# Designing a Minibinder for Single-Stranded DNA-Binding Protein 2

Target, single-stranded DNA-binding protein 2 (possibly one domain of it): MNETIVCVVGNVATRPVYRELASGASARFRLAVTSRYWDREKSEWKDGHTNFFTVWANRALATNVGASLSVGDPVVVQGRLKVRTEAREGQNWTSADIDALAVGHDLSRGTSAFRRPSAKDGEAGVSPAARPEPNWETEPGSQPSVEHQPQPEPAGVT

Starting binder, a 63-residue minibinder: GFEMELNYDPEAGLPLEVLAVVFRLHMKIRRGELTDREAERFRREFRRLMKKYDFTVRIRRAQ

Every structure and every verdict on binding below is a computed prediction; none has been measured.

## Helix 1 beside V71

Problem: H26 sits on the binder's helix 1. Does H26R reduce how well the binder is predicted to hold the target?

Solution: No, the predicted hold becomes firmer, and H26R is carried forward. H26 packs on the target's V71. R26 keeps that contact, and its side chain adds an H-bond to the backbone of A13. The longer, charged side chain probably helps by pairing a polar contact with the packing. The pose also shifts, so the gain may not be wholly local.

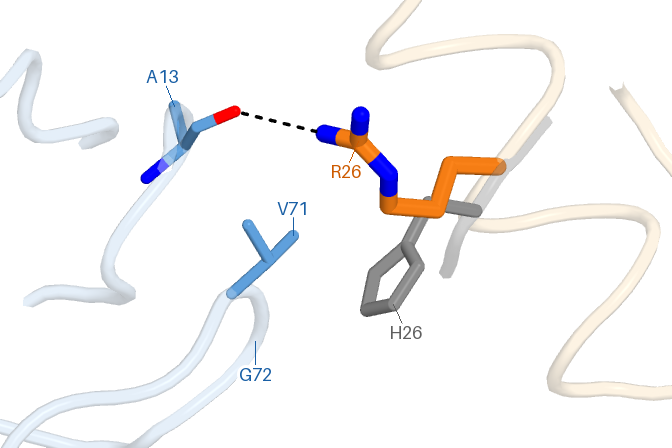
H26R with the target's A13, V71 and G72; the old side chain is gray, the new one orange and the target's residues blue. Only one of the repeated predictions is pictured each time, with dashes for its possible hydrogen bonds; the text counts only contacts that most of the models share.

## The loop before helix 1

Problem: L14 lies in the binder loop that leads into helix 1. Is the L14Q variant predicted to improve on the best design so far?

Solution: No, it is predicted to be a step backward, so L14 stays. L14 makes a backbone H-bond to the target's R30, and Q14 keeps it. The losses are elsewhere: E11 no longer packs on R19, and R26 loses its H-bond to the backbone of A13. Replacing a greasy side chain with a polar one may disturb how the binder sits, though the contacts at position 14 don't show it.

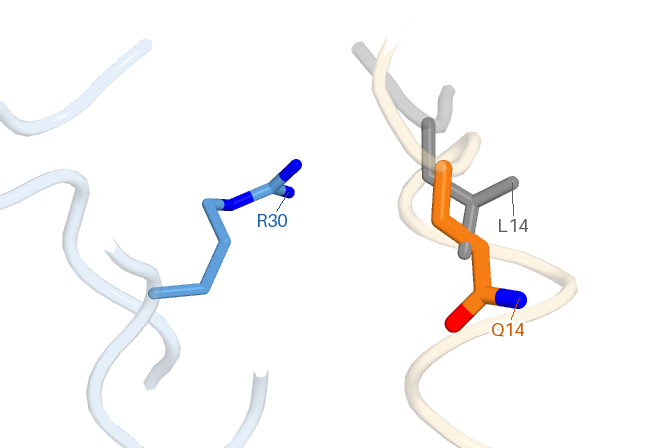
L14Q with the target's R30.

## Helix 1 against R30 and F52

Problem: L19 is on helix 1. If L19R goes into the binder, is the complex expected to be more or less stable?

Solution: Much less stable, by prediction, and L19 is kept. L19 packs on the target's R30 and F52. With R19 in the binder, the model gives no placement reliable enough to read contacts from. A likely reason is charge: the replacement brings a positive side chain to a spot beside the target's own positive R30.

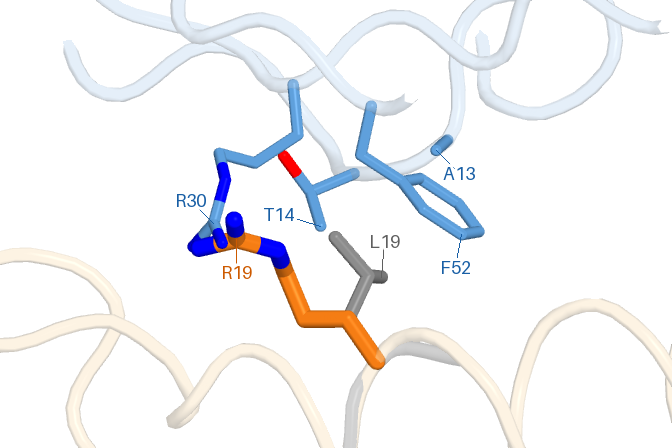
L19R, laid onto the earlier design's pose, with the target's A13, T14, R30 and F52.

Problem: The same position can be made smaller instead. Should L19A be avoided?

Solution: Yes, predicted binding drops sharply, and L19 remains. The leucine's packing on R30 and F52 has no trustworthy counterpart, because the variant's pose is again uncertain. Alanine is uncharged but much smaller, so lost bulk is a plausible cause.

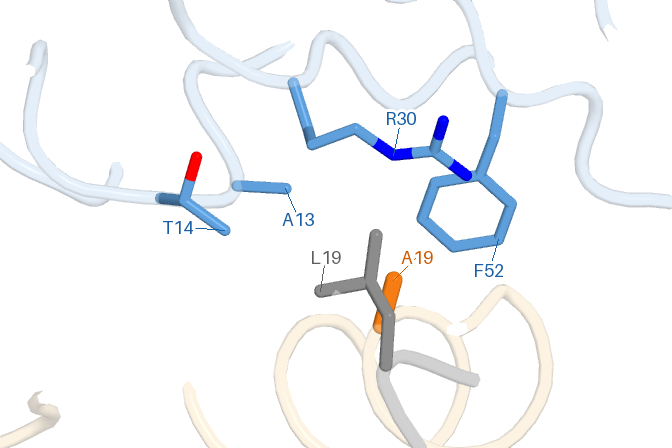
L19A with the target's A13, T14, R30 and F52.

Problem: F23 is also on helix 1. Does L19F + F23L, which moves the aromatic ring from one position to the other, strengthen predicted binding?

Solution: No, predicted binding gets much weaker, and neither replacement is kept. Beforehand, L19 packs on R30 and F52, while F23 packs on A32, T50 and F52. Neither new side chain is placed with confidence. The two positions may need different shapes, but the paired test can't say which replacement does the harm.

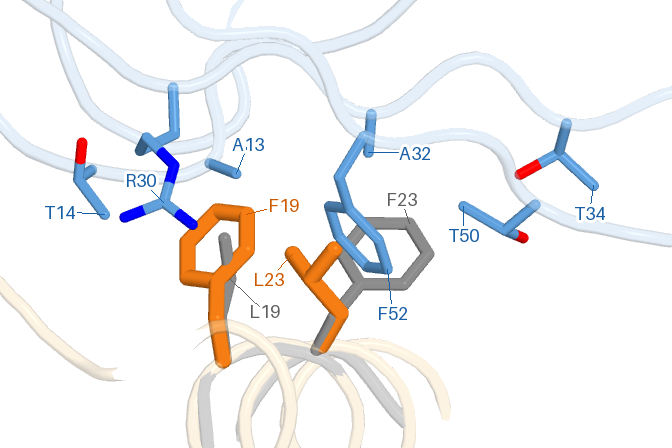
L19F + F23L, laid onto the earlier design's pose, with the target's A13, T14, R30, A32, T34, T50 and F52.

Problem: L16 sits near the start of helix 1. Does L16F reduce the predicted hold on the target?

Solution: Yes, the predicted hold is reduced, and L16 stays. L16 packs on F52; F16 packs on both F52 and R30. More contact does not bring a better prediction here. The larger aromatic ring may fit less comfortably, though the contacts alone don't explain the result.

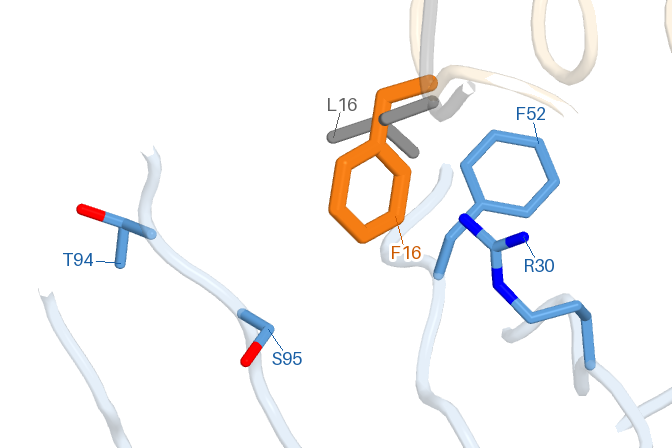
L16F with the target's R30, F52, T94 and S95.

## The loop facing R19 and R28

Problem: P10 and A12 are both in the loop before helix 1. Is the P10E + A12P variant predicted to be an improvement on the best design so far?

Solution: Yes, it is a predicted improvement, and both replacements are carried forward. P10 makes only a backbone H-bond to the target's R28, and A12 has no steady contact. E10 packs on V17 and forms salt bridges with R19 and R28. P12 packs on T14, V17, R28 and F29, and makes a backbone H-bond to R30. The pose shifts, and E11 trades its salt bridge with R19 for one with R15. Negative charge facing the target's arginines probably contributes, but the two replacements are not separated.

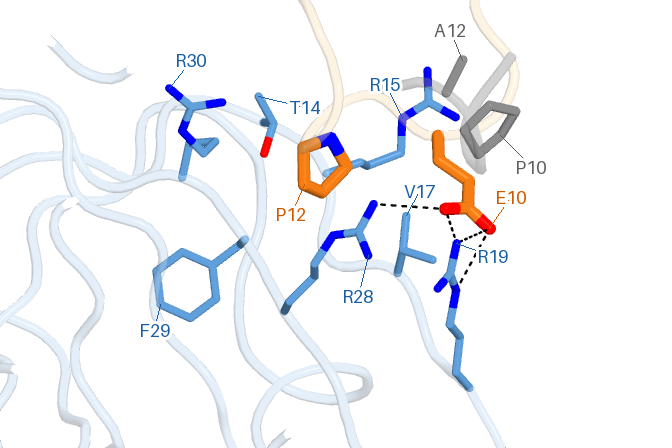
P10E + A12P, with the old binder laid onto the new pose, and the target's T14, R15, V17, R19, R28, F29 and R30.

## Helix 1 at positions 19 and 23

Problem: Position 19 can also take a small polar side chain. With L19N + F23L in the binder, is the complex expected to be more or less stable?

Solution: Much less stable, by prediction, and the best design so far is unchanged. L19 packs on R30 and F52; F23 packs on N11, A13, A32, T50 and F52. The variant has no reliably placed contacts at either position. N19 is polar and L23 lacks an aromatic ring, so either could weaken a greasy patch, and the test doesn't separate them.

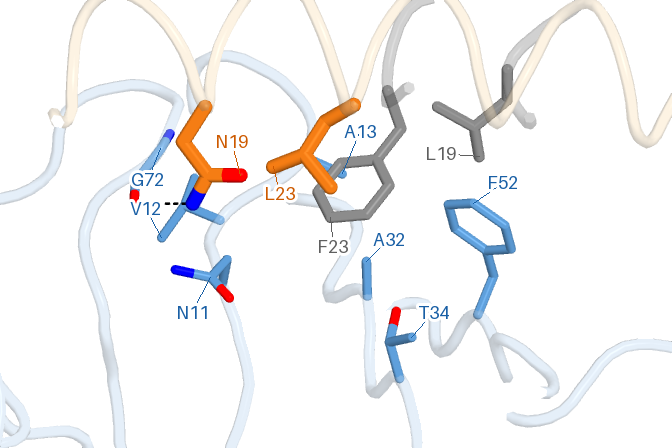
L19N + F23L with the target's N11, V12, A13, A32, T34, F52 and G72.

## Helix 1 at positions 20 and 30

Problem: A20 and R30 are both on helix 1. Should A20R + R30L be avoided?

Solution: No, it is predicted to boost binding, and both replacements are carried forward. A20 packs on F52, and so does R20. The binder's R30 packs on G72, has a side-chain H-bond to the backbone of V71 and forms a salt bridge with D73; L30 only lightly touches V71 and G72. The listed contacts therefore don't explain the gain. Nor does the pair show which replacement earns it.

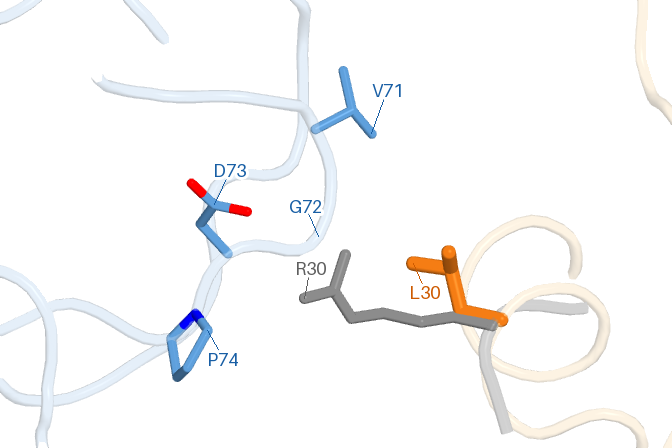
R30L, from the A20R + R30L variant, with the target's V71, G72, D73 and P74.

Problem: The binder's L30 now lies near V71 and G72. Does L30F strengthen predicted binding?

Solution: No, predicted binding gets much weaker, and L30 stays. The leucine's light touch on V71 and G72 disappears, and F30 finds no steady contact on the target. The bulkier ring may simply not fit here, although so slight a lost contact seems too little to explain so large a drop.

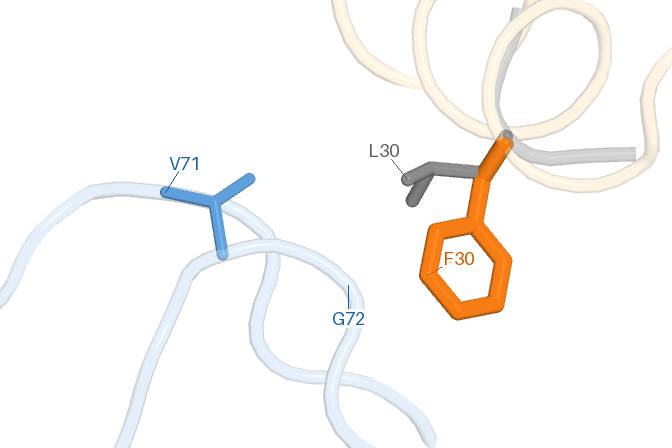
L30F with the target's V71 and G72.

Problem: R20 and F23 both face the target from helix 1. Does R20L + F23M reduce the predicted hold?

Solution: Yes, the predicted hold is much reduced, and neither replacement is kept. R20 packs on F52; L20 packs on F52 and T50. F23 packs on N11, A13, A32 and F52, while M23 keeps only A13 and A32. The pose shifts too: E10 loses its salt bridge with R28, and E11 loses its contacts with T14 and R15. Losing the aromatic ring at 23 may matter, but the paired replacements leave this open.

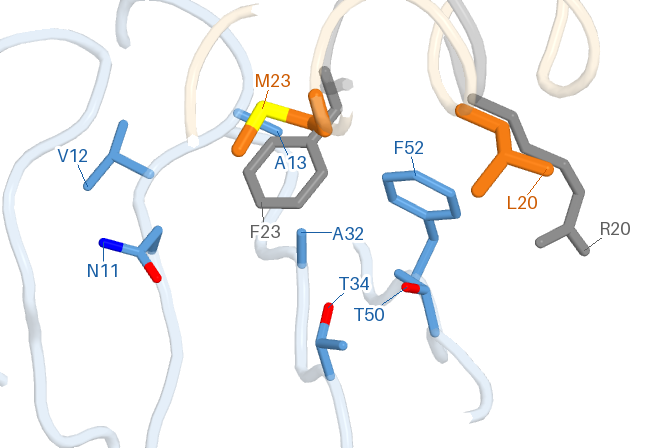
R20L + F23M with the target's N11, V12, A13, A32, T34, T50 and F52.

Problem: Tyrosine keeps an aromatic ring and adds a hydroxyl. Is the L19Y + F23Y variant predicted to be an improvement on the best design so far?

Solution: No, it is predicted to be a large step backward, so L19 and F23 remain. Their packing, on R30 and F52 for L19 and on N11, A13, A32 and F52 for F23, can't be compared, since neither tyrosine is placed with confidence. The added polar groups may suit this greasy surface poorly, but the blame can't be divided.

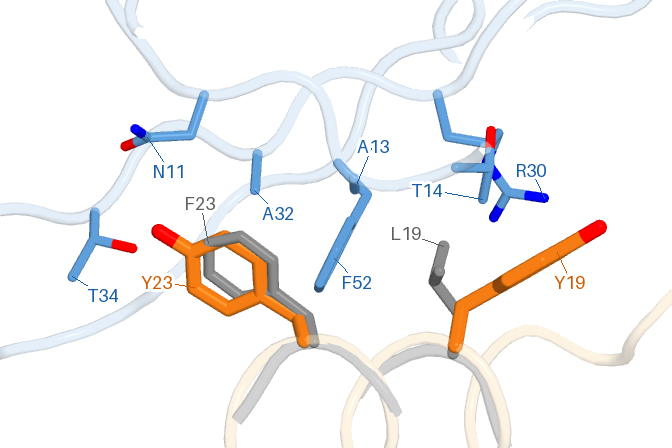
L19Y + F23Y, laid onto the earlier design's pose, with the target's N11, A13, T14, R30, A32, T34 and F52.

## The loop and helix 1 together

Problem: Loop residue E10 faces the target's R19 and R28. If E10Y goes into the binder, is the complex expected to be more or less stable?

Solution: Much less stable, by prediction, and E10 is kept. E10 packs on V17 and forms salt bridges with R19 and R28. Y10 packs on all three and gains a backbone H-bond to R28, but it has no negative charge to offer the arginines, which is the likely cost. The pose shifts, and E11 loses its contacts with T14 and R15.

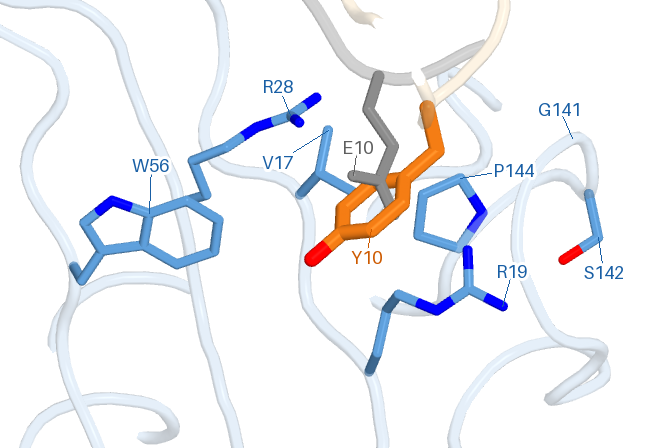
E10Y, with the old binder laid onto the new pose, and the target's V17, R19, R28, W56, G141, S142 and P144.

Problem: Lysine would reverse the charge at position 10. Should E10K + L19Y be avoided?

Solution: Yes, predicted binding drops sharply, and neither replacement is kept. E10's salt bridges with R19 and R28, and L19's packing on R30 and F52, have no reliable replacements in the model. K10 would set positive charge against positive charge, a plausible fault, but Y19 changes at the same time.

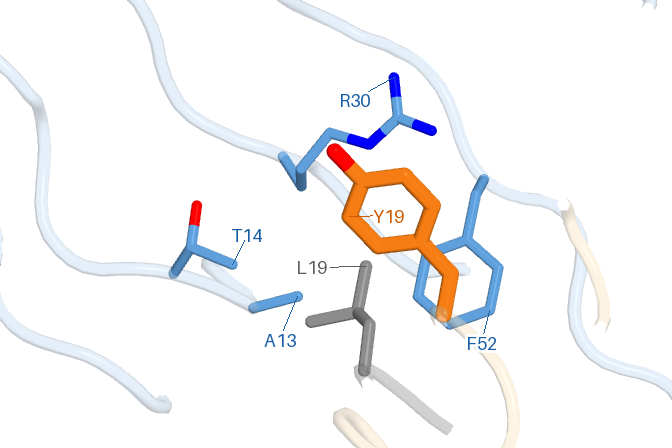
L19Y, from the E10K + L19Y variant, with the target's A13, T14, R30 and F52.

Problem: Tryptophan brings a large ring to position 10, and glutamate brings negative charge to position 19. Does E10W + L19E strengthen predicted binding?

Solution: No, predicted binding gets much weaker, and the best design so far stands. E10 gives up its charge where it pairs with R19 and R28, while L19 gives up the greasy side chain that packs on R30 and F52. Neither new residue is placed confidently. Both losses could count, and their shares are unknown.

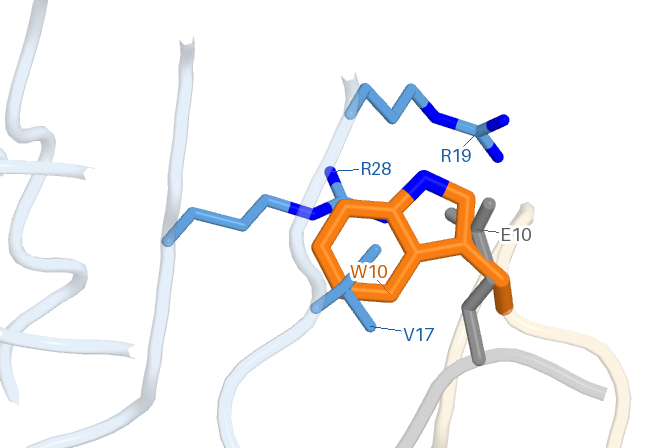
E10W, from the E10W + L19E variant, laid onto the earlier design's pose, with the target's V17, R19 and R28.

Problem: E11 is in the loop and L16 on helix 1. Does E11Q + L16I reduce the predicted hold on the target?

Solution: Yes, the predicted hold is much reduced, and both original residues stay. E11 packs on T14 and its side chain H-bonds to the backbone of R15; Q11 only brushes R19 and R28. L16 packs on F52, whereas I16 lightly touches R30. P12 also loses its packing on V17, R28 and F29. Removing E11's negative charge may hurt near these arginines, but the change at 16 is not separated from it.

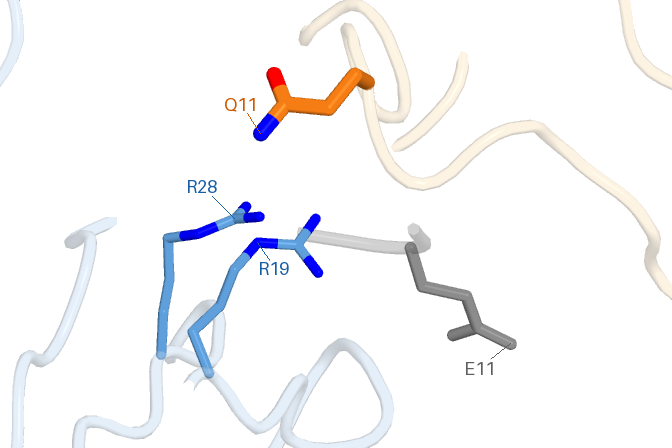
E11Q, from the E11Q + L16I variant, with the old binder laid onto the new pose, and the target's R19 and R28.

## The final binder

The overall best is the design carrying H26R, P10E, A12P, A20R and R30L, predicted to bind far better than the starting binder: GFEMELNYDEEPGLPLEVLRVVFRLRMKILRGELTDREAERFRREFRRLMKKYDFTVRIRRAQ

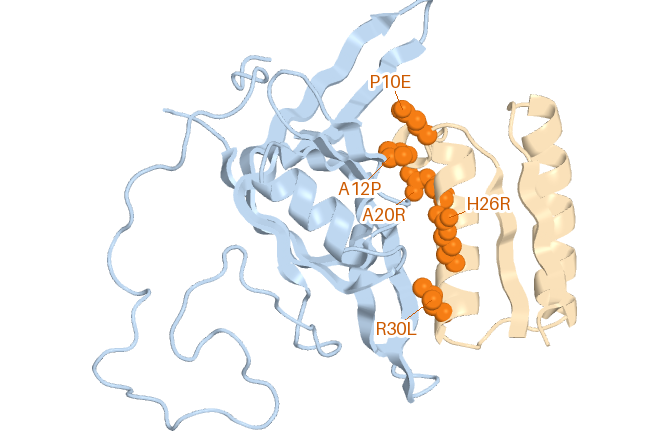
The whole final complex, with the target pale blue, the binder pale orange and the side chains that differ from the start as orange spheres.

## What this target wants from a binder

The predictions favor a negatively charged loop against the target's R19 and R28. E10 is the clearest case: tyrosine alone does badly there, and lysine and tryptophan fail in company. E11 looks worth keeping, though its only test is paired. P12 adds packing beside E10, but its own share is unknown.

On helix 1, the predictions favor leucine at 19, against R30 and F52. Arginine and alanine each fail there alone, and every other replacement tried fails in a pair. Leucine also looks best at 16, where phenylalanine does worse alone and isoleucine fails alongside E11Q. Phenylalanine at 23 covers N11, A13, A32 and F52; leucine, methionine and tyrosine all fail there, but never on their own.

Near V71, arginine at 26 is favored over histidine. At 30, leucine is favored over phenylalanine, while its advantage over arginine is tied to A20R. L14 is better left greasy than made glutamine. Above all, avoid giving up negative charge at 10 or leucine at 19, and don't assume that more contacts mean a better prediction: L16F and E10Y both gain some and still do worse.